Researcher: The target is the quercetin 2,3-dioxygenase C-terminal cupin domain-containing protein from a Saprospiraceae bacterium.

Target sequence: MIAMRPHSHIFLADRRKTMNYSYVTDHQGLVIRDYYLNPGIVIAGHSRRDEVTIVLPYVGDVVFDGEGGNVLIDEKQALVWHDLKKPFRLSNPYAEDAINFLHFTMPTRKTDYESIIVSLDEHPDKSWIELHPSVLLGRFQGRDEVTLQNGDQEHNYFVYSIQGAFEVNHCLLGTRDGLYLQKTGKLEIEALSPDAELLLIRL

Starting minibinder: VVTAPEALEVIRAYLGDDVRPRKLVIEDDGDDITATLELEDDDGDTYTLEAYAFDPDDPDAISELDVDGEILLISQDDLMALLA

Backbone model:
Amino acid sequence: MIAMRPHSHIFLADRRKTMNYSYVTDHQGLVIRDYYLNPGIVIAGHSRRDEVTIVLPYVGDVVFDGEGGNVLIDEKQALVWHDLKKPFRLSNPYAEDAINFLHFTMPTRKTDYESIIVSLDEHPDKSWIELHPSVLLGRFQGRDEVTLQNGDQEHNYFVYSIQGAFEVNHCLLGTRDGLYLQKTGKLEIEALSPDAELLLIRL
Amino acid sequence: VVTAPEALEVIRAYLGDDVRPRKLVIEDDGDDITATLELEDDDGDTYTLEAYAFDPDDPDAISELDVDGEILLISQDDLMALLA
Repeated sequence: MIAMRPHSHIFLADRRKTMNYSYVTDHQGLVIRDYYLNPGIVIAGHSRRDEVTIVLPYVGDVVFDGEGGNVLIDEKQALVWHDLKKPFRLSNPYAEDAINFLHFTMPTRKTDYESIIVSLDEHPDKSWIELHPSVLLGRFQGRDEVTLQNGDQEHNYFVYSIQGAFEVNHCLLGTRDGLYLQKTGKLEIEALSPDAELLLIRL
Repeated sequence: VVTAPEALEVIRAYLGDDVRPRKLVIEDDGDDITATLELEDDDGDTYTLEAYAFDPDDPDAISELDVDGEILLISQDDLMALLA
């Protein structure tokens, strides 16, 4: 019997080995980098035309230094930044400890000119947090199950386990595994470990 | 190929005995990766040195650290060790 997932691709964490970042995916203009930064390492970046940039810390805090000065983004926050053509720096504020964060960019056609800090503590329960209309962050305990379906519409999705094990449409994802799904109408998600955290991006 | 202490000795010969490496700035624009070593002296003056052939994925890869025109061959691991 042939595998019945013709439009999926798993991005295994075990195949990424990096001192400073792993390049997770470049699909449909979505670029995700998953950073491990020691003190003293600075990431310099510059947004491309018509991109939104998201910075999501998950171990420790990250300093974002842009045109308006620097901002500390803690583990309970995410930065959503729309300042096109502006340089920026990301750095580790600690003297001795490494940090982990996601930095990702994706195309935007609309003129969201405001940069915002999204609070991750504002949710009343362990459910989806919207970082952007196409970007959801989910927090789960073991055996939590969620199904997402957009009527009859199919979409492409990228799913990334920030922490914990998941089963997504019968694919097993460990921590830091990614899954690209094409032409998908229904997402069936089960957390397989406690304190699990999943990034869901609709492309 | 030089170690981190050997590289620091050369750096200080050019820039001054009180110069200390502080940051390694990595920029990846999708096409090219560049690395710049930022240093500071006791007066708070800053200096920058470019590192060519930097590969953030391989601590054993050899970079070319440009110290005022003198090219030092240094492993990624030793380049990072300068920040200690």

Modeller: All structures and binding outcomes here are computational estimates, and none has been measured.

Researcher: The first binder mutant has D to W at position 57 and L to H at position 83. What happens?

Modeller: The pair is expected to hurt. Loop residue D57 only grazes the target's K17 and Y21, whereas W57 lies against Y21, S22 and Y23. In the binder's second helix, H83 keeps leucine's contact with target G40 and adds I41. Binder V25 loses target R89, but the contacts don't clearly explain the setback.

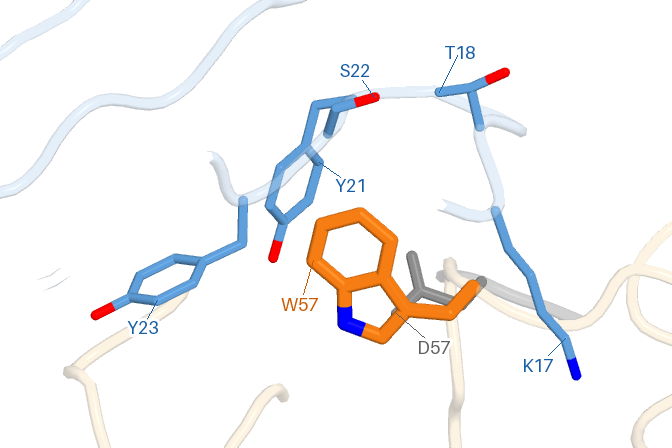
D to W at position 57 near target Y21, S22 and Y23, with the old side chain gray, the new one orange and target residues blue. The close-ups each come from a single predicted structure, whose polar contacts are dashed; the text goes by what most predictions agree on, which may be fewer bonds.

Researcher: What about L to N at position 24, I to A at position 26 and E to Q at position 38?

Modeller: That mutant is predicted to bind far more weakly, and it has no reliable placement. In the baseline, first-strand residues L24 and I26 form backbone hydrogen bonds with the target's G40, V42 and A44, while second-strand E38 makes a salt bridge to target R89. Losing hydrophobic bulk and a charge together may undo this pairing.

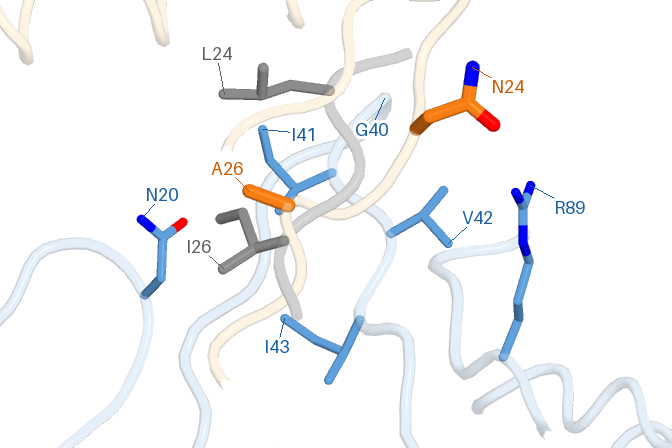
L to N at position 24 and I to A at position 26, overlaid on the baseline pose near target G40 to I43.

Researcher: And D to I at position 57 alone?

Modeller: It is predicted to improve binding and becomes the baseline. Where aspartate hardly made contact, isoleucine rests against the target's K17, Y21 and Y23, and its backbone bonds to those of T18 and M19. Binder D58 also gains a salt bridge to target K17. A compact, uncharged side chain seems to suit this aromatic patch.

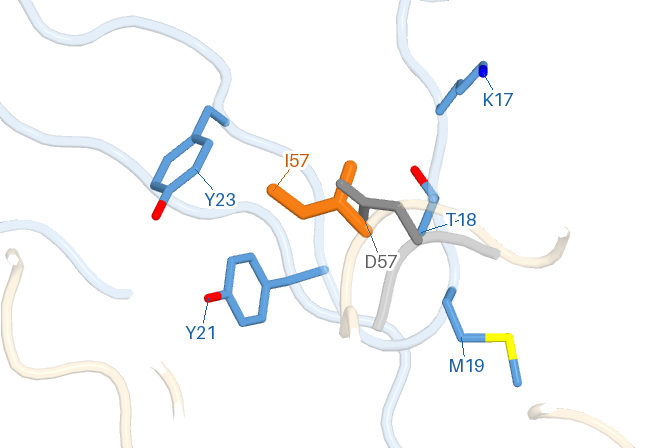
D to I at position 57, with target K17, T18, M19, Y21 and Y23.

Researcher: Next is P to Y at position 59 with M to A at position 80.

Modeller: This is computed to be strongly unfavorable. Y59 keeps proline's contact with target M19 and hydrogen-bonds to the backbone of T18 and M19, but binder I57 loses its K17 contact and M19 bond. In the second helix, A80 gives up methionine's packing against target M19 and I41. Either swap could be responsible.

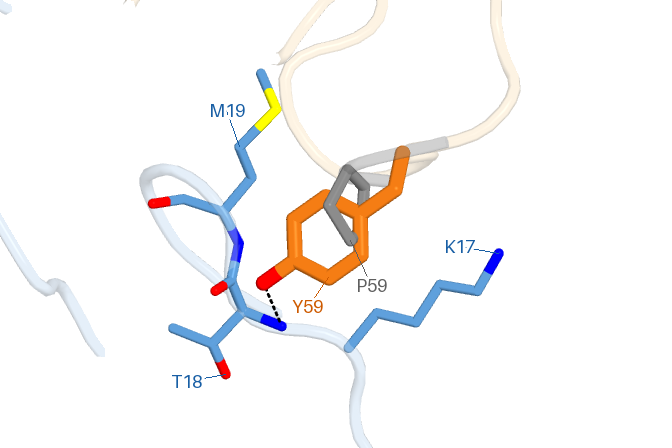
P to Y at position 59, beside target K17, T18 and M19.

Researcher: How does L to A at position 24 fare?

Modeller: It is expected to hurt badly. The backbone bonds to target G40 and V42 survive, but alanine no longer reaches I41. Binder L83 also loses target G40, and binder D28 loses its bond to target Y23. Strand pairing here apparently needs support from leucine's hydrophobic packing.

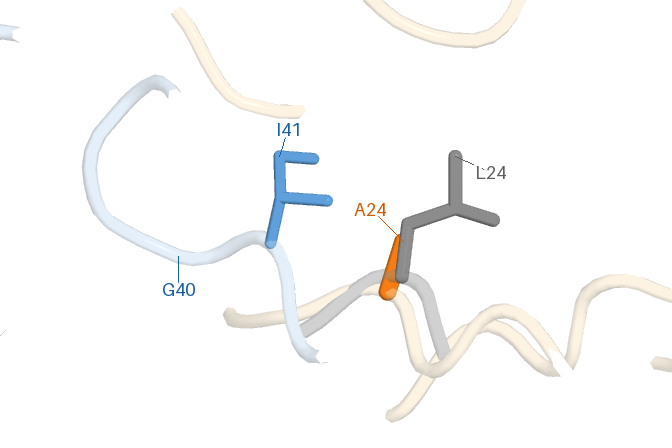
L to A at position 24, beside target G40 and I41.

Researcher: Suppose we take L to Q at position 24 and D to Q at position 28.

Modeller: Predicted binding is much weaker, with no trustworthy pose. Glutamine puts a polar group where leucine met target I41. Binder D28, in the same strand, had hydrogen bonds to the target's Y21 and Y23 and a salt bridge to R33, which a neutral amide cannot reproduce. Both swaps plausibly contribute.

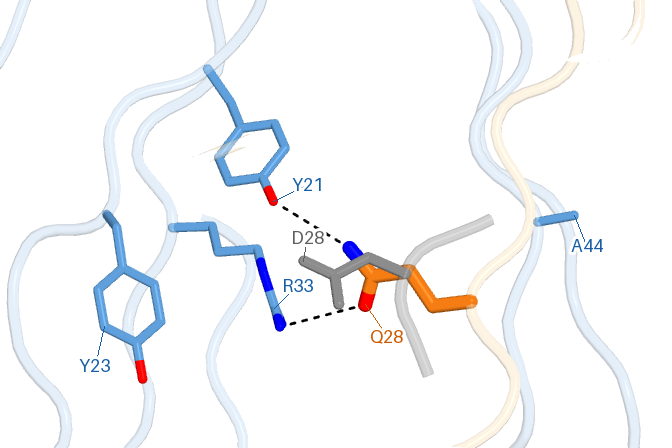
D to Q at position 28, with target Y21, Y23, R33 and A44.

Researcher: What of F to Y at position 54 with M to A at position 80?

Modeller: This mutant is superior by the score, so both swaps join the baseline. Loop residue F54 only brushed target N20, and tyrosine, with its added hydroxyl, hydrogen-bonds to it. A80 loses target I41 and scarcely reaches M19. The new bond is a plausible source of the gain, though neither swap is tested alone.

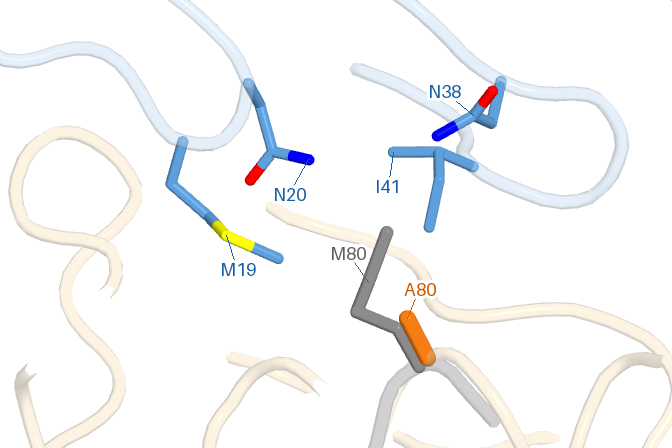
M to A at position 80, near target M19, N20 and I41.

Researcher: Now I to T at position 57?

Modeller: Predicted binding is essentially unchanged, and the baseline keeps isoleucine. Threonine holds on to the target's Y21 and Y23 and the T18 backbone bond, while losing the K17 contact and M19 bond. It branches like isoleucine, which may preserve enough of the fit.

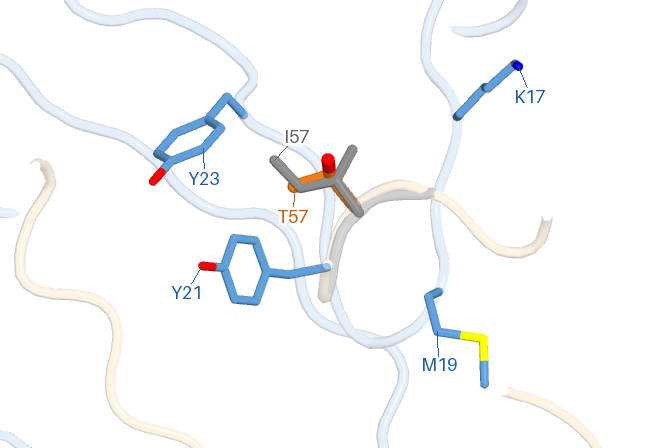
I to T at position 57, with target K17, M19, Y21 and Y23.

Researcher: How about I to L at position 26 with Y to I at position 54?

Modeller: Together they are predicted to impair binding severely. L26 keeps the strand bonds and the contact with target I43, adding N20 and I41. However, I54 cannot make tyrosine's bond to target N20, and binder P56 loses its packing on N20 and backbone bond to Y21. The loop's losses may outweigh the strand's gains.

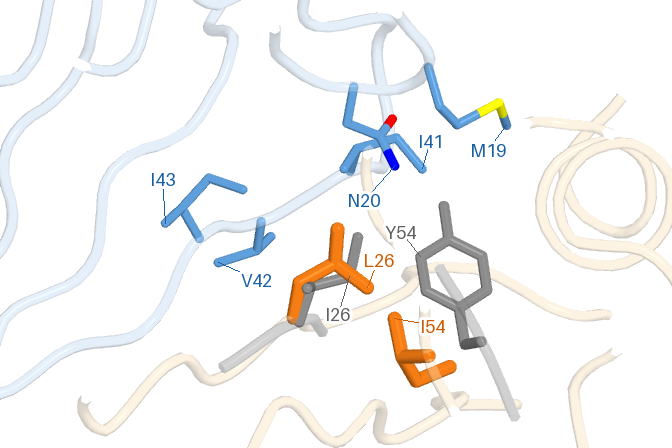
I to L at position 26 and Y to I at position 54, near target N20, I41 and I43.

Researcher: And L to M at position 24 with P to G at position 56?

Modeller: That is far inferior by the score, and the binder sits differently. M24 retains the backbone bonds but misses target I41. P56 had nestled against the target's N20 and Y21, with backbone bonds along that stretch, whereas glycine makes no lasting contact. A floppier loop, the lost leucine packing or both could explain it.

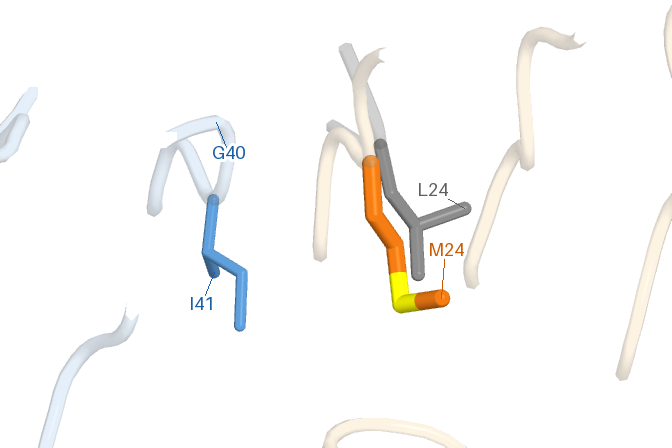
L to M at position 24, beside target G40 and I41.

Researcher: Take L to F at position 24, P to F at position 59 and A to L at position 80.

Modeller: The combination is computed to be highly unfavorable. F24 still meets target I41, F59 adds target T18 to its M19 contact, and L80 only skims the surface. Binder P56, though, loses its backbone bonds to target M19 and N20. The added bulk may displace the loop, but no single swap can be blamed.

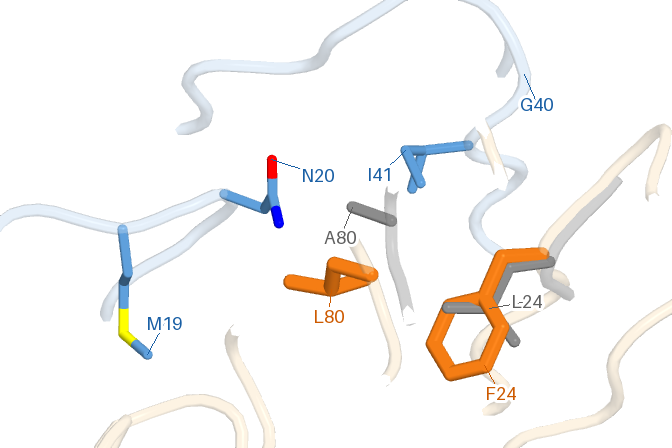
L to F at position 24 and A to L at position 80, near target M19, N20, G40 and I41.

Researcher: What comes of Y to L at position 54 and I to D at position 57?

Modeller: They are expected to hurt greatly. L54 loses the hydrogen bond to target N20. D57 keeps only target Y23, giving up K17, Y21 and the backbone bonds to T18 and M19, and neighboring binder P56 loses backbone bonds too. This fits the earlier preference for isoleucine over aspartate, although leucine may add to the cost.

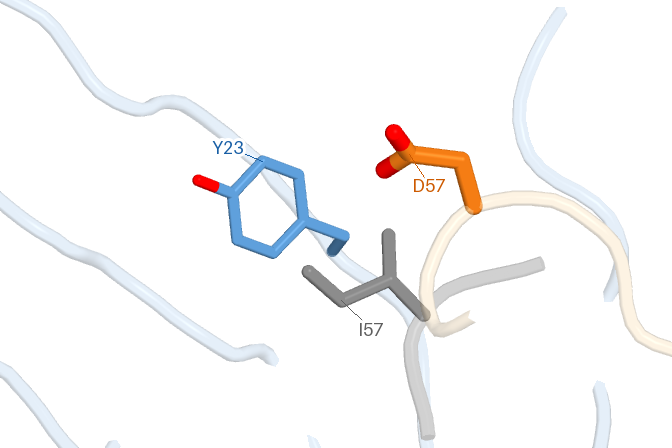
I to D at position 57 beside target Y23, with the old binder overlaid on the new pose.

Researcher: Consider E to R at position 27, D to N at position 28 and I to T at position 57.

Modeller: This mutant is predicted to bind much more weakly, and its position on the target is uncertain. Binder E27 had rested on target A44, and D28 had paired with target R33. Threonine alone was tolerated, so I suspect the strand swaps, which remove two negative charges and add a positive one near that arginine.

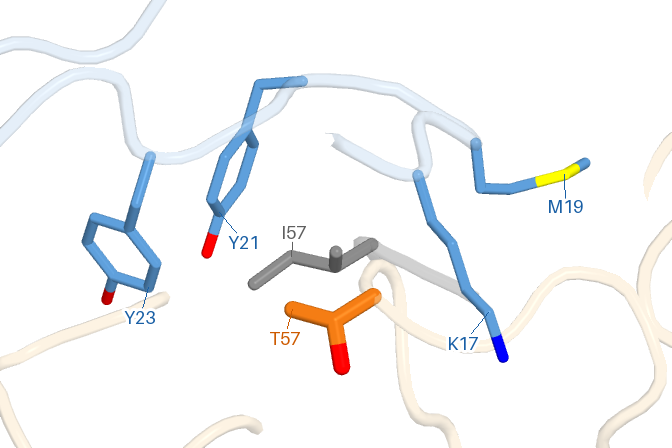
I to T at position 57, overlaid on the baseline pose near target K17, M19, Y21 and Y23.

Researcher: What does I to L at position 26 do by itself?

Modeller: It is about level by the score, so isoleucine stays. Leucine again adds target N20 and I41 to the I43 contact, while binder D28 trades its bonds to target Y21 and Y23 for a backbone bond to A44. This suggests that the earlier pairing with Y to I at position 54 suffered mainly from losing the tyrosine.

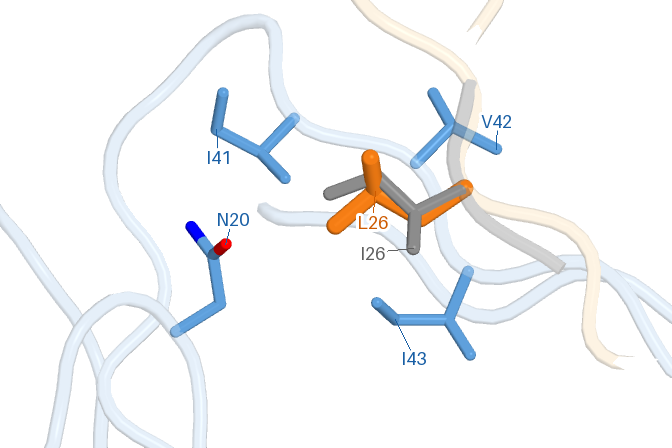
I to L at position 26, with target N20, I41, V42 and I43.

Researcher: And D to V at position 58?

Modeller: The swap is predicted to impair binding sharply. The salt bridge to target K17 disappears, and valine only grazes K17 and M19. Binder P56 also loses backbone bonds to target M19 and Y21, so the charge pair probably helps seat the whole loop.

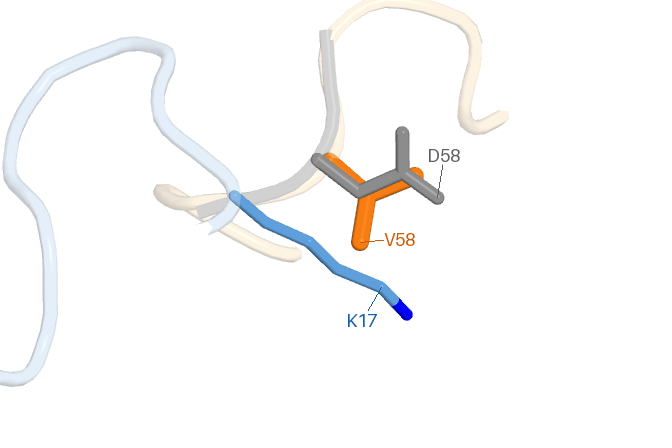
D to V at position 58, beside target K17.

Researcher: What about P to A at position 5, I to V at position 57 and L to S at position 73?

Modeller: This mutant is predicted to bind more tightly, and all three swaps enter the baseline. V57 preserves isoleucine's packing on the target's K17, Y21 and Y23 and its backbone bonds to T18 and M19. Positions 5, in the first helix, and 73, in the fifth strand, have no stable target contact before or after. The contacts don't explain the gain.

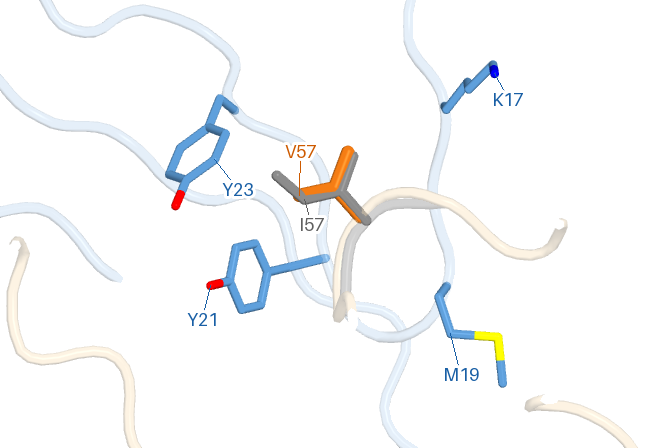
I to V at position 57, with target K17, M19, Y21 and Y23.

Researcher: How do G to Y at position 30, P to N at position 59 and L to A at position 83 fare?

Modeller: They are computed to be very unfavorable. Unlike glycine, loop residue Y30 reaches the target's V31 and R48 and hydrogen-bonds to E51. N59 and A83 still touch target M19 and G40, respectively. Yet binder P56 loses its packing on target N20 and backbone bonds to M19 and Y21, perhaps because the loop relied on the stiffness of P59. The swaps' effects can't be separated.

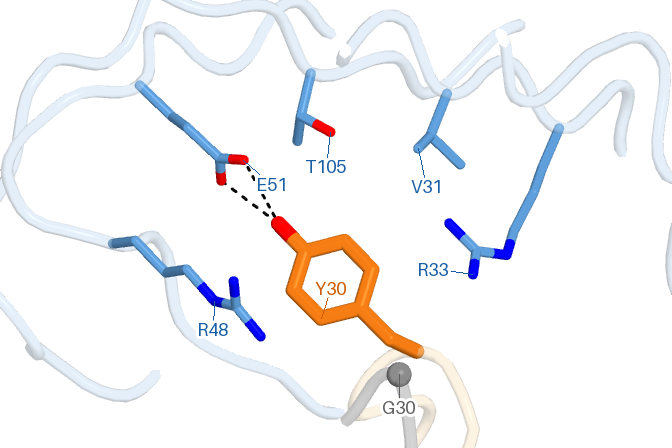
G to Y at position 30, near target V31, R48 and E51.

Researcher: Which design is best overall?

Modeller: The one carrying A5, Y54, V57, S73 and A80. It is predicted to bind far more tightly than the start, with a confidently modelled interface.

Its sequence: VVTAAEALEVIRAYLGDDVRPRKLVIEDDGDDITATLELEDDDGDTYTLEAYAYDPVDPDAISELDVDGEILSISQDDLAALLA

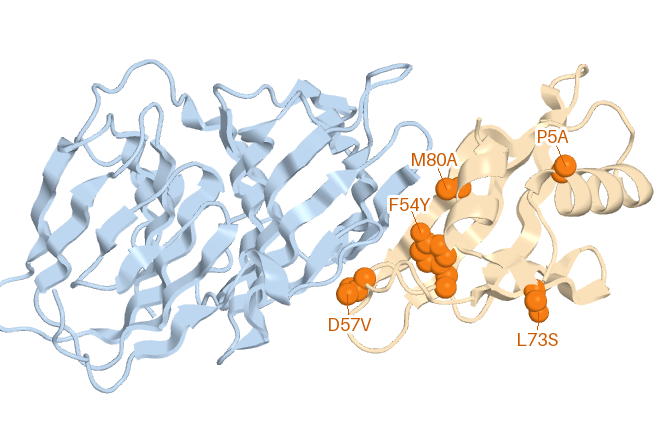
The whole final complex, with the target pale blue, the binder pale orange and side chains that differ from the start as orange spheres.

Researcher: So what does this target want from a binder?

Modeller: The predictions favor two anchors. One is a binder strand whose positions 24 and 26 pair with the target's backbone at G40, V42 and A44. Leucine is preferred at 24, against target I41, while 26 accepts isoleucine or leucine. Acidic side chains at binder positions 28 and 38 complement the target's R33 and R89, although neither was changed alone.

The other is a binder loop lying along target K17 to Y23. Here the predictions favor tyrosine at 54 to bond with target N20, a compact branched residue at 57 (valine, isoleucine or threonine) against the target's tyrosines, and aspartate at 58 for target K17. The prolines at 56 and 59 look worth keeping, though that evidence comes only from combined swaps.

The predictions argue against shrinking position 24, putting aspartate at 57 or removing the charge at 58. They also discourage adding contacts at the loop's expense, since several mutants touch new target residues, lose backbone bonds in that loop and are predicted to bind much more weakly.